# Edits to a nanobody designed against a DUF721 domain-containing protein

Target, a DUF721 domain-containing protein from Candidatus Uhrbacteria: MGMSSMKQLVRRQIQRKQFGTAITSSQIVGWGNEFLRDVLPFDKDADARVISYKDGFLKIVTKSGSTTQYLKEFEEELRNRMMEKFQDTKLEKVIFQINRALLEELL

Starting nanobody binder (both chains are numbered sequentially): EVQLVESGGGLVQTGDSLRLSCAASGSDVDSDKFAWFRQAPGKQRELVARVNPDGDASYADFAKVRFTISRDTAKQTVYLQMSSLRPEDTAVYYCAVDAKRRSYWGQGTQVTVSS

The two are predicted to dock like this:
Amino acid sequence: MGMSSMKQLVRRQIQRKQFGTAITSSQIVGWGNEFLRDVLPFDKDADARVISYKDGFLKIVTKSGSTTQYLKEFEEELRNRMMEKFQDTKLEKVIFQINRALLEELL
Amino acid sequence: EVQLVESGGGLVQTGDSLRLSCAASGSDVDSDKFAWFRQAPGKQRELVARVNPDGDASYADFAKVRFTISRDTAKQTVYLQMSSLRPEDTAVYYCAVDAKRRSYWGQGTQVTVSS
Repeated sequence: MGMSSMKQLVRRQIQRKQFGTAITSSQIVGWGNEFLRDVLPFDKDADARVISYKDGFLKIVTKSGSTTQYLKEFEEELRNRMMEKFQDTKLEKVIFQINRALLEELL
Repeated sequence: EVQLVESGGGLVQTGDSLRLSCAASGSDVDSDKFAWFRQAPGKQRELVARVNPDGDASYADFAKVRFTISRDTAKQTVYLQMSSLRPEDTAVYYCAVDAKRRSYWGQGTQVTVSS
């Protein structure tokens, strides 16, 4: 009885690994850049980019302080939509970095 | 709520023409700024053409001779007429509108140009 239950538990874990899709930082970054696309006017599409997600920290590079201030107004919406899209993913903090040269390299 | 639906994409040959359509609802086509963007695999999304409320249009360098943006206010539709298509024009094409200090985007329509 105990060995049969252990075997079932192991099989369920194997099935989860076989059929489960691990959420990757690149999937979160890709989604985040679609979010930025939606909340920025399209003439400012190149003024910010999500560049990484690691351990609950989402890093956004912006062209200027005014872009950073604008995007801070959407931080709560970003958190809510991210939690809906990626279950079991948490957003501890959005980190903004002003870096025009890096944005030009990414474009 | 603003909704944009692109159509008219497909597989065509080099040198062909193609007209993309963007049906808009929930926005005001004659007072909002519309644009077409494209994104090829592995590349950043790039502007193709835009039209301002006053009717002025502007184009990316690769598009200014071969592509024309226009709109039909009665049908609430924005068009992209593409001529002399080349394989490098292969991309997903997106319609976008700026309204209330943010943008709205369609799902995209695939254009594939074979040699």

All structures and binding outcomes here are computed predictions, not assay measurements.

Design 1. If we introduce K33V, the prediction is looser binding. In CDR1 of the binder, K33 rests against target F42 and forms a salt bridge with target D43. Valine is short, branched and uncharged, so it may lack the reach to serve this loop. The variant cannot be placed reliably on the target, and the starting design remains the parent sequence.

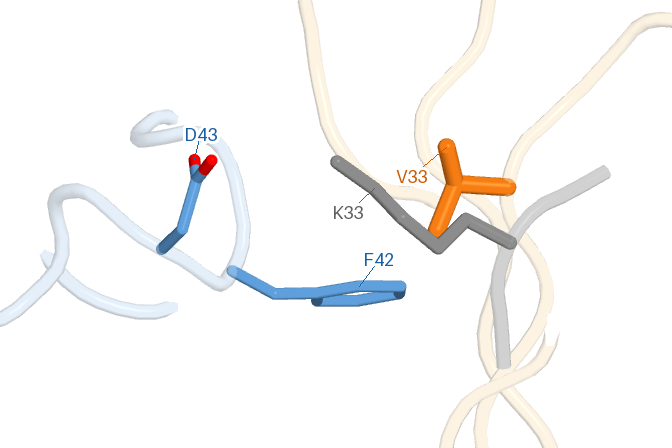
K33V beside target F42 and D43, with the old side chain in gray, the new one in orange and target residues in blue. Dashes in these pictures mark polar contacts in a single prediction; the text goes by what most predictions agree on, which may be fewer bonds.

Design 2. The predicted effect of K33M, R101W and R102H on affinity is detrimental. Besides K33, these edits replace CDR3 residues R101, whose backbone hydrogen-bonds to target Y70, and R102, which contacts target V39 and pairs with E77. Losing positive charge opposite acidic residues may contribute, but the binding mode is uncertain and no edit can be singled out. All are dropped.

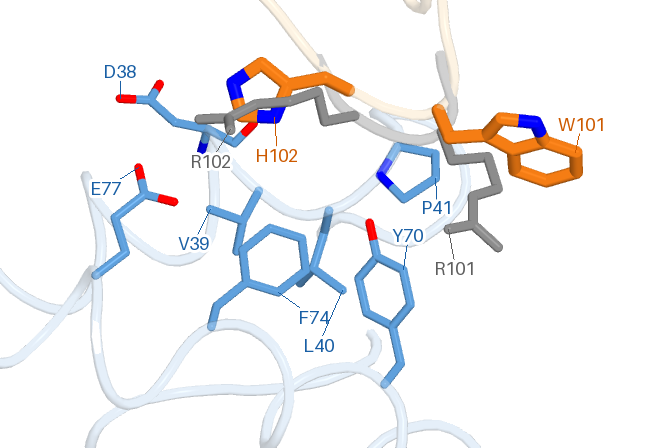
R101W and R102H overlaid on the parent pose, near target V39, Y70, F74 and E77.

Design 3. With S103N on the binder, modelled binding is down against the parent sequence. S103, in CDR3, hydrogen-bonds to the target backbone at R37, D38 and L40 and lies against P41 and F42. Asparagine can also form such bonds, but its extra length may be hard to fit in this background. No dependable complex emerges, and the edit is set aside.

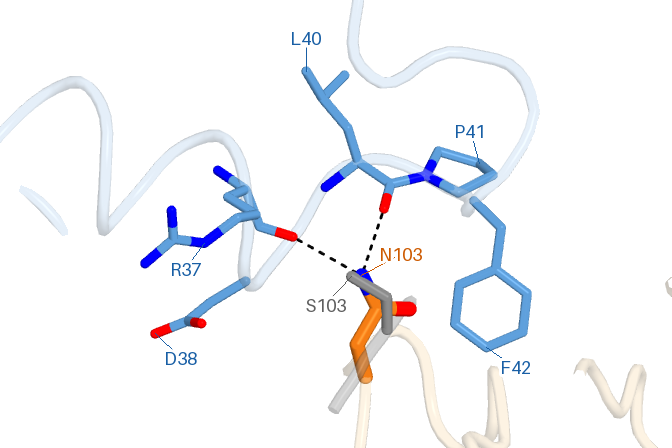
S103N with target R37, D38, L40, P41 and F42.

Design 4. The edit is R50T, and predicted affinity is about maintained. In CDR2, R50 forms a salt bridge with target D43, whereas threonine only grazes F42. Binder R101 also loses its bond to target Y70, and binder S103 its contact with P41. The salt bridge therefore seems dispensable, perhaps because binder K33 also pairs with D43. The parent sequence stays.

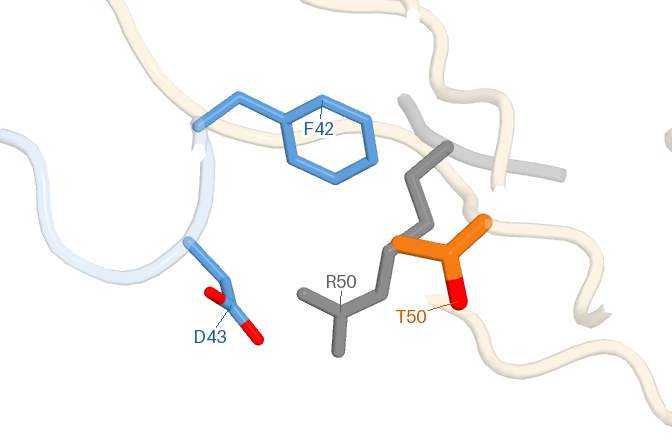
R50T with target F42 and D43.

Design 5. If we introduce F34M, R50K and R102W, we expect looser binding. Binder F34, in CDR1, hardly meets target F42, and lysine retains the charge of R50. Tryptophan at 102 cannot replace the salt bridge to target E77, which is one possible cause. The modelled complex is too uncertain to separate the edits, and none is kept.

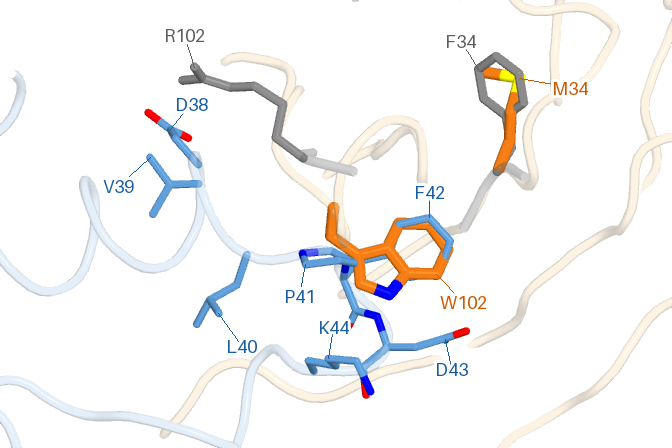
R102W and F34M overlaid on the parent pose, beside target D38 through K44.

Design 6. For D98E, R101S and R102Y, the computed effect on affinity is detrimental. D98, in CDR3, lies against target P41 and F42 and hydrogen-bonds to the F42 backbone, close to the like-charged D43. Glutamate lengthens this side chain while the other edits strip positive charge from the same binder loop. Either could matter, since the new contacts are unresolved. The parent sequence is unchanged.

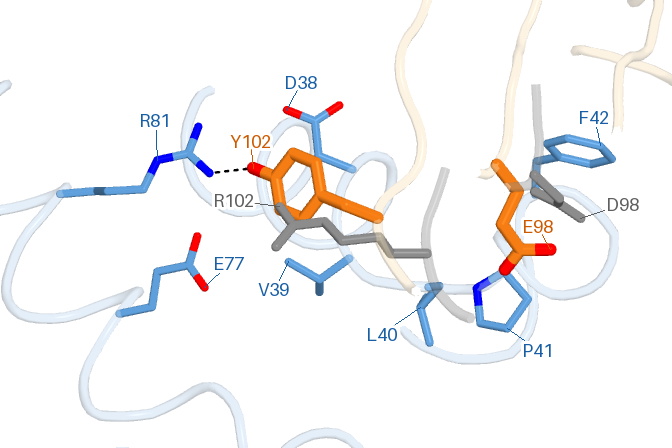
R102Y and D98E near target P41, F42, E77 and R81.

Design 7. With F34V, A35W and V97L on the binder, predicted binding falls below that of the parent sequence. A35, in CDR1, sits against target F42, which binder F34 and V97 (CDR3) only brush. Tryptophan plausibly fills space that the target ring needs, although the other edits could disturb the nanobody's own packing. The variant finds no convincing position and is discarded.

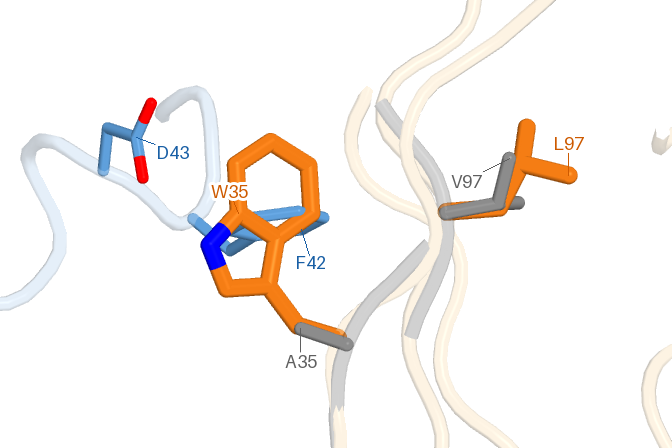
A35W and V97L overlaid on the parent pose, with target F42 and D43.

Design 8. The edits are F34R, A96Q and D98K, and expected affinity worsens. Binder A96, at the base of CDR3, and D98 both contact target F42. Lysine might in principle attract target D43, but this set puts long polar side chains around an aromatic ring, which probably suits it poorly. No trustworthy arrangement results, and the edits are dropped.

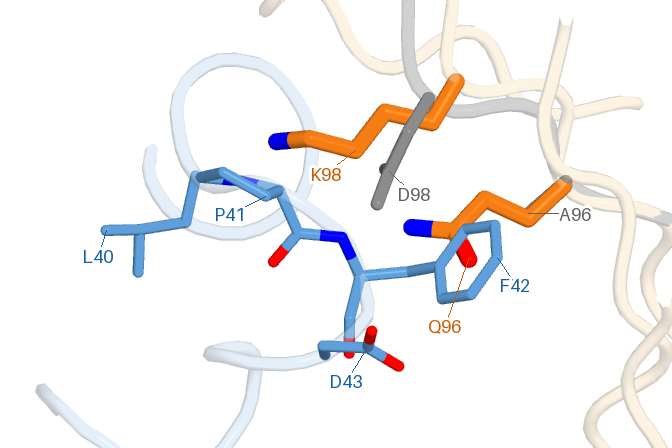
D98K and A96Q overlaid on the parent pose, with target L40 through D43.

Design 9. If we introduce R102I, looser binding is predicted. Isoleucine could keep a nonpolar contact with target V39 and removes a positive charge near target R81, but it offers nothing polar to E77. The model no longer settles on a binding mode, suggesting that this helical glutamate needs a polar partner. R102 stays in the parent sequence.

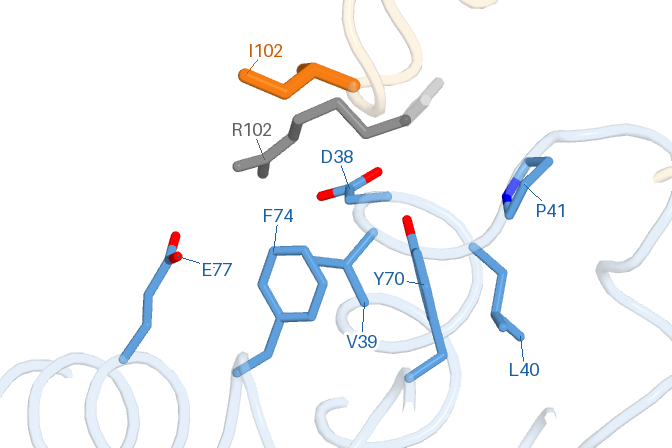
R102I near target V39, Y70, F74 and E77.

Design 10. The predicted effect of D30S, D56T and K100G on affinity is strongly beneficial. These positions, in CDR1, CDR2 and CDR3 respectively, make no persistent target contact before or after. Elsewhere, binder R50 gains contact with target F42 and framework W105 with target D45, while R102 leaves target V39 and S103 leaves P41.

These shifts do not readily explain so large a gain. Removing acidic residues may help against an acidic patch, or glycine may ease the CDR3 conformation, but neither idea is isolated. This design becomes the parent sequence.

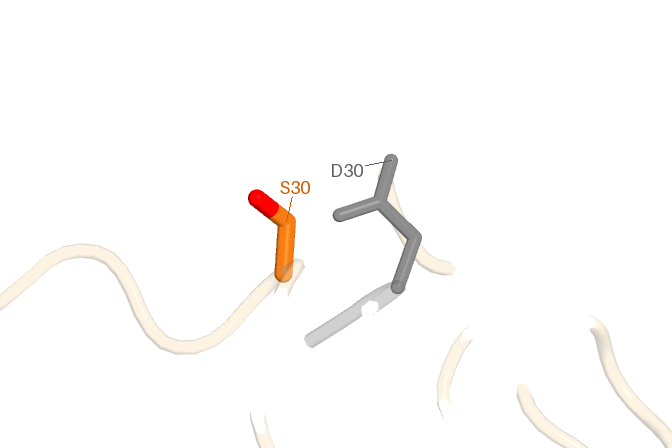
D30S, with no target residue near enough to draw.

Design 11. With A57T on the binder, modelled binding is far below that of the new parent sequence. A57, in CDR2, has no lasting contact with the target, yet the variant cannot be positioned with confidence. Contacts do not explain this, though a branched side chain might alter the loop's shape. Alanine is retained.

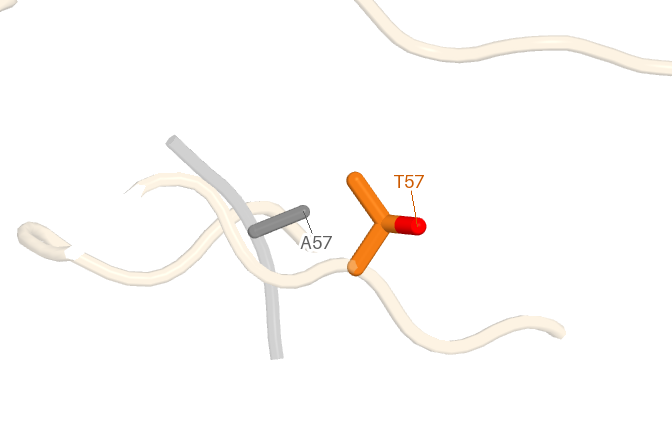
A57T, with no target residue in drawing range.

Design 12. The edits are T56S, R102H and S103N, and predicted affinity worsens sharply. Binder position 56 stays away from the target. H102 trades the salt bridge with target E77 for a hydrogen bond and close packing, while N103 bonds to the target backbone at R37, D38 and L40 and lies against D38 and F42.

Those contacts look reasonable, but others disappear: binder K33 with target F42, framework Q44 with target R49, and the salt bridge from framework R45 to target D45. These losses may outweigh the local fit. The parent sequence stays.

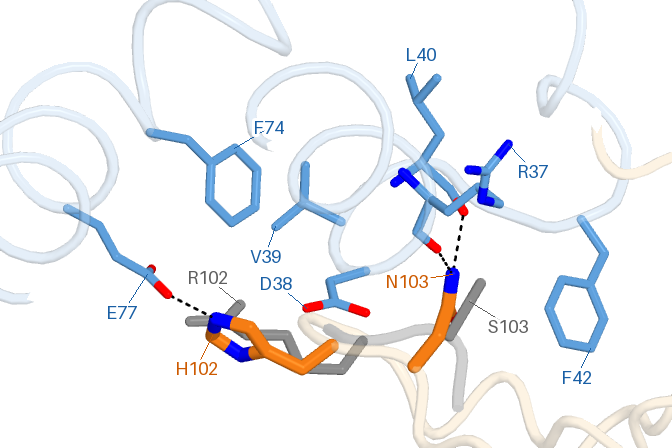
S103N and R102H near target R37, D38, L40, F42 and E77.

Design 13. If we introduce F34N, A35S and R101S, we expect much looser binding. The CDR1 edits add polarity beside target F42. In the current parent sequence, binder R101 forms a salt bridge with target E73, which serine cannot make. Both changes could be costly, but the complex is too poorly defined to tell. None is carried forward.

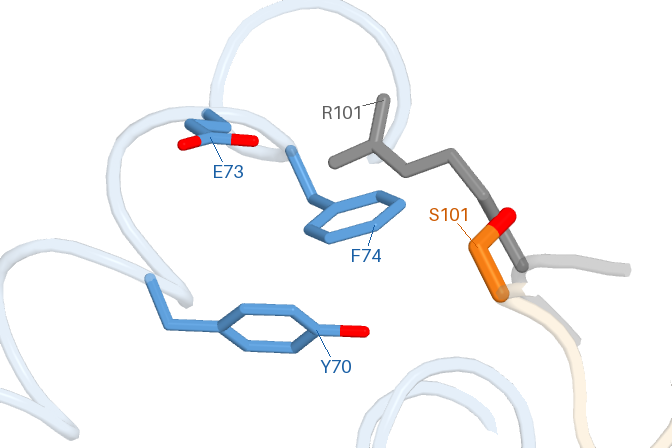
R101S overlaid on the parent pose, with target Y70, E73 and F74.

Design 14. For F34H, D98F and S103G, the computed effect on affinity is strongly detrimental. Phenylalanine at binder position 98 adds bulk beside target P41 and F42 and has no hydrogen-bonding side chain. Glycine removes the side chain that S103 presents to the target backbone at L40 and F42, and F34H changes a marginal contact. No credible placement remains to distinguish their effects, and all are dropped.

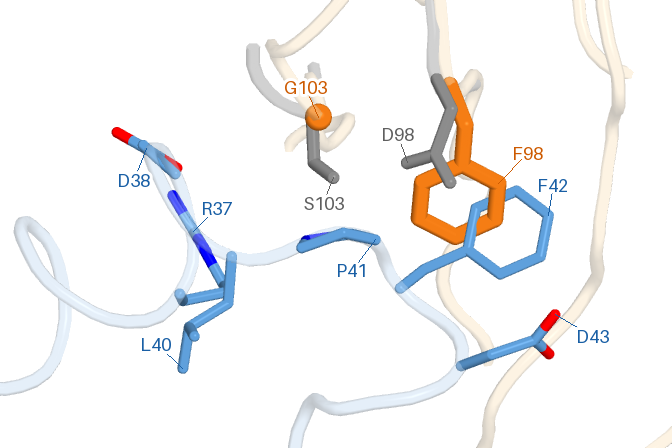
D98F and S103G overlaid on the parent pose, near target R37, D38 and L40 through D43.

Design 15. With D98S on the binder, predicted binding is far below that of the parent sequence. Serine is small and polar, yet the fit against target P41 and F42 is no longer reproduced reliably. Together with the earlier glutamate, lysine and phenylalanine variants, this suggests that both the length and the charge of aspartate matter, whether for contact or for shaping CDR3. D98 is retained.

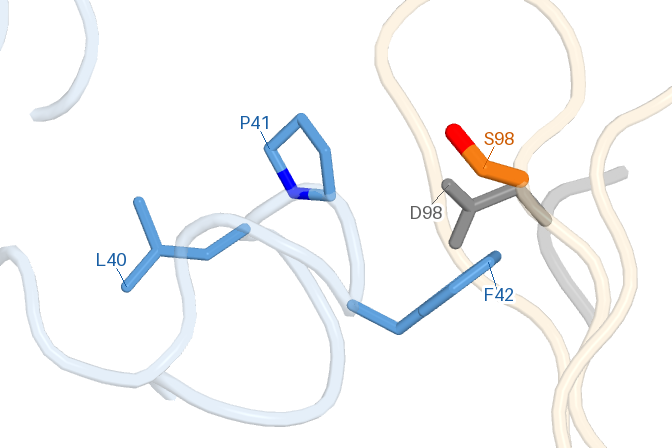
D98S with target L40, P41 and F42.

Design 16. The edits are R50T, R102H and S103N, and predicted affinity improves greatly. H102 and N103 make the same contacts as in design 12, and T50 gives up the salt bridge to target D43, only skimming F42. The framework engages further: binder F37 and R45 press against target D45, and R45 bonds to the backbone of target N33. Binder K33 loses its salt bridge to target D43, Q44 its bond to target L106, and D98 its contact with target P41.

Design 12 differs only in having R50 and S56, so the value of the CDR3 pair appears to depend on CDR2. A smaller residue at 50 may let the binder settle differently, although R50T alone is neutral in design 4. This design becomes the parent sequence.

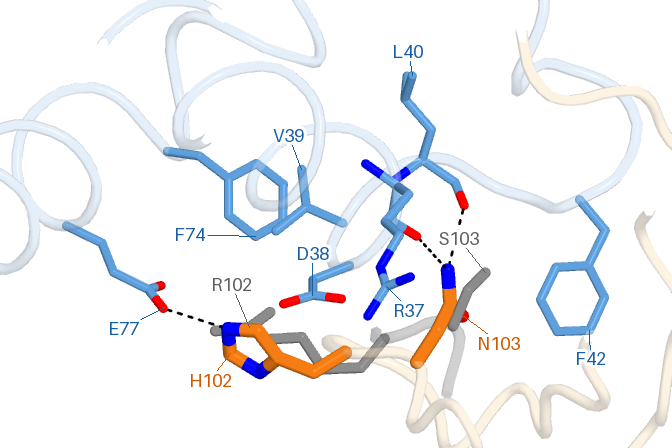
S103N and R102H with target R37 through L40, F42, F74 and E77.

Design 17. If we introduce A99V, the prediction is tighter binding. Neither residue at this CDR3 position holds a steady target contact. Binder R101 regains a salt bridge with target E73, while binder R45 and W105 lose hydrogen bonds to the target backbone at N33 and R37, respectively. Valine may act indirectly by restricting the loop so that R101 is better presented. The edit joins the parent sequence.

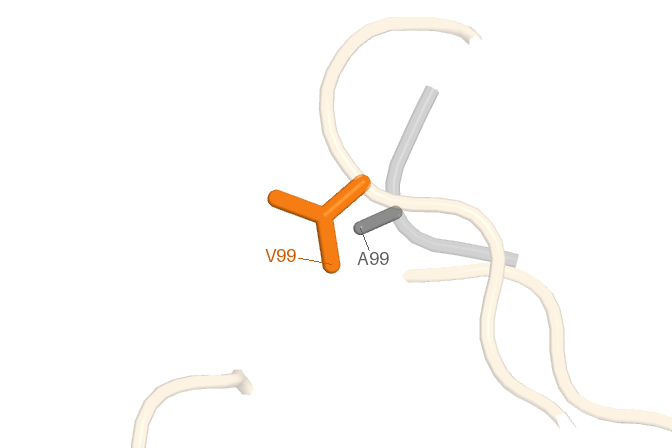
A99V, with no target residue close enough to show.

Design 18. The predicted effect of A35I, R101N and N103E on affinity is strongly detrimental. Isoleucine adds bulk against target F42, and asparagine cannot reproduce R101's salt bridge with target E73 or its long reach along F74. Glutamate at 103 cannot donate side-chain hydrogen bonds to backbone carbonyls and brings negative charge near target D38. Any of these could account for the unresolved complex, and the edits are discarded.

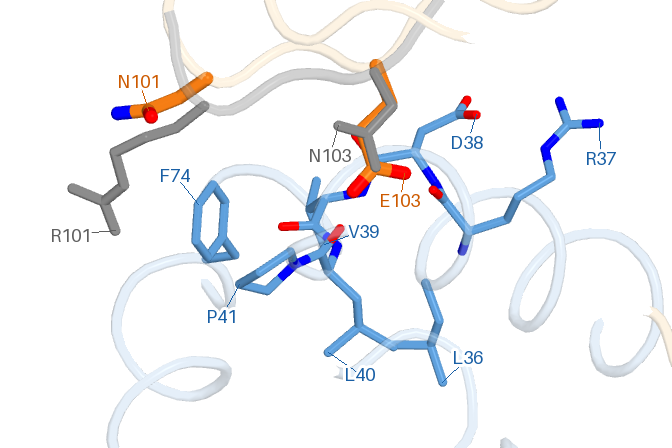
N103E and R101N overlaid on the parent pose, near target L36 through P41 and F74.

The best design overall is design 17, which carries D30S, R50T, D56T, A99V, K100G, R102H and S103N. It has a confidently modelled interface and is predicted to bind far better than the starting nanobody.

Final sequence: EVQLVESGGGLVQTGDSLRLSCAASGSDVSSDKFAWFRQAPGKQRELVATVNPDGTASYADFAKVRFTISRDTAKQTVYLQMSSLRPEDTAVYYCAVDVGRHNYWGQGTQVTVSS

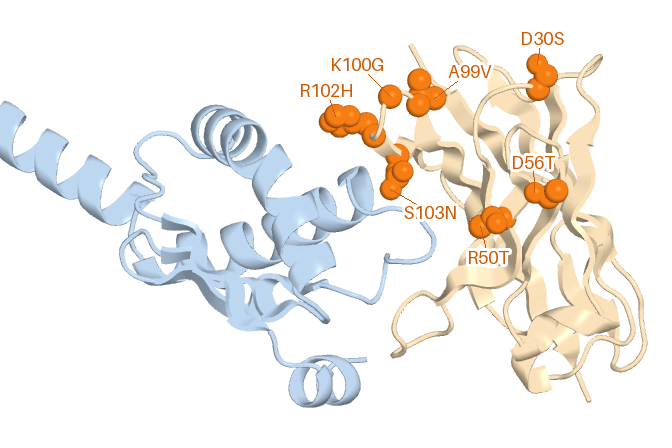
The final complex, with the target in pale blue, the binder in pale orange and side chains that differ from the start as orange spheres.

The predictions favor a binder that encloses target F42, using K33, A35, F37, L47, A96, D98 and N103. They favor keeping lysine at 33, aspartate at 98 and small alanines at 35 and 96, although the alanines are only tested alongside other edits. The framework extends this surface, with binder R45 pairing with target D45, Q44 meeting target R49 and L107, and W105 meeting target R37 and D38.

Along CDR3, the models prefer polar partners for the target's helices: arginine at 101 for E73 and F74, a hydrogen-bonding residue at 102 for E77, and a compact neutral donor at 103 for the backbone from R37 to L40. H102 and N103 are favored in combination with T50 and T56, and salt bridges to target D43 appear optional. Residues away from the interface also count, with S30, T56 and G100 favored as a group, along with A57 and V99.

The predictions argue against extra bulk or polarity in the alanine positions around target F42, a purely nonpolar residue opposite target E77, and replacing binder D98 or A57.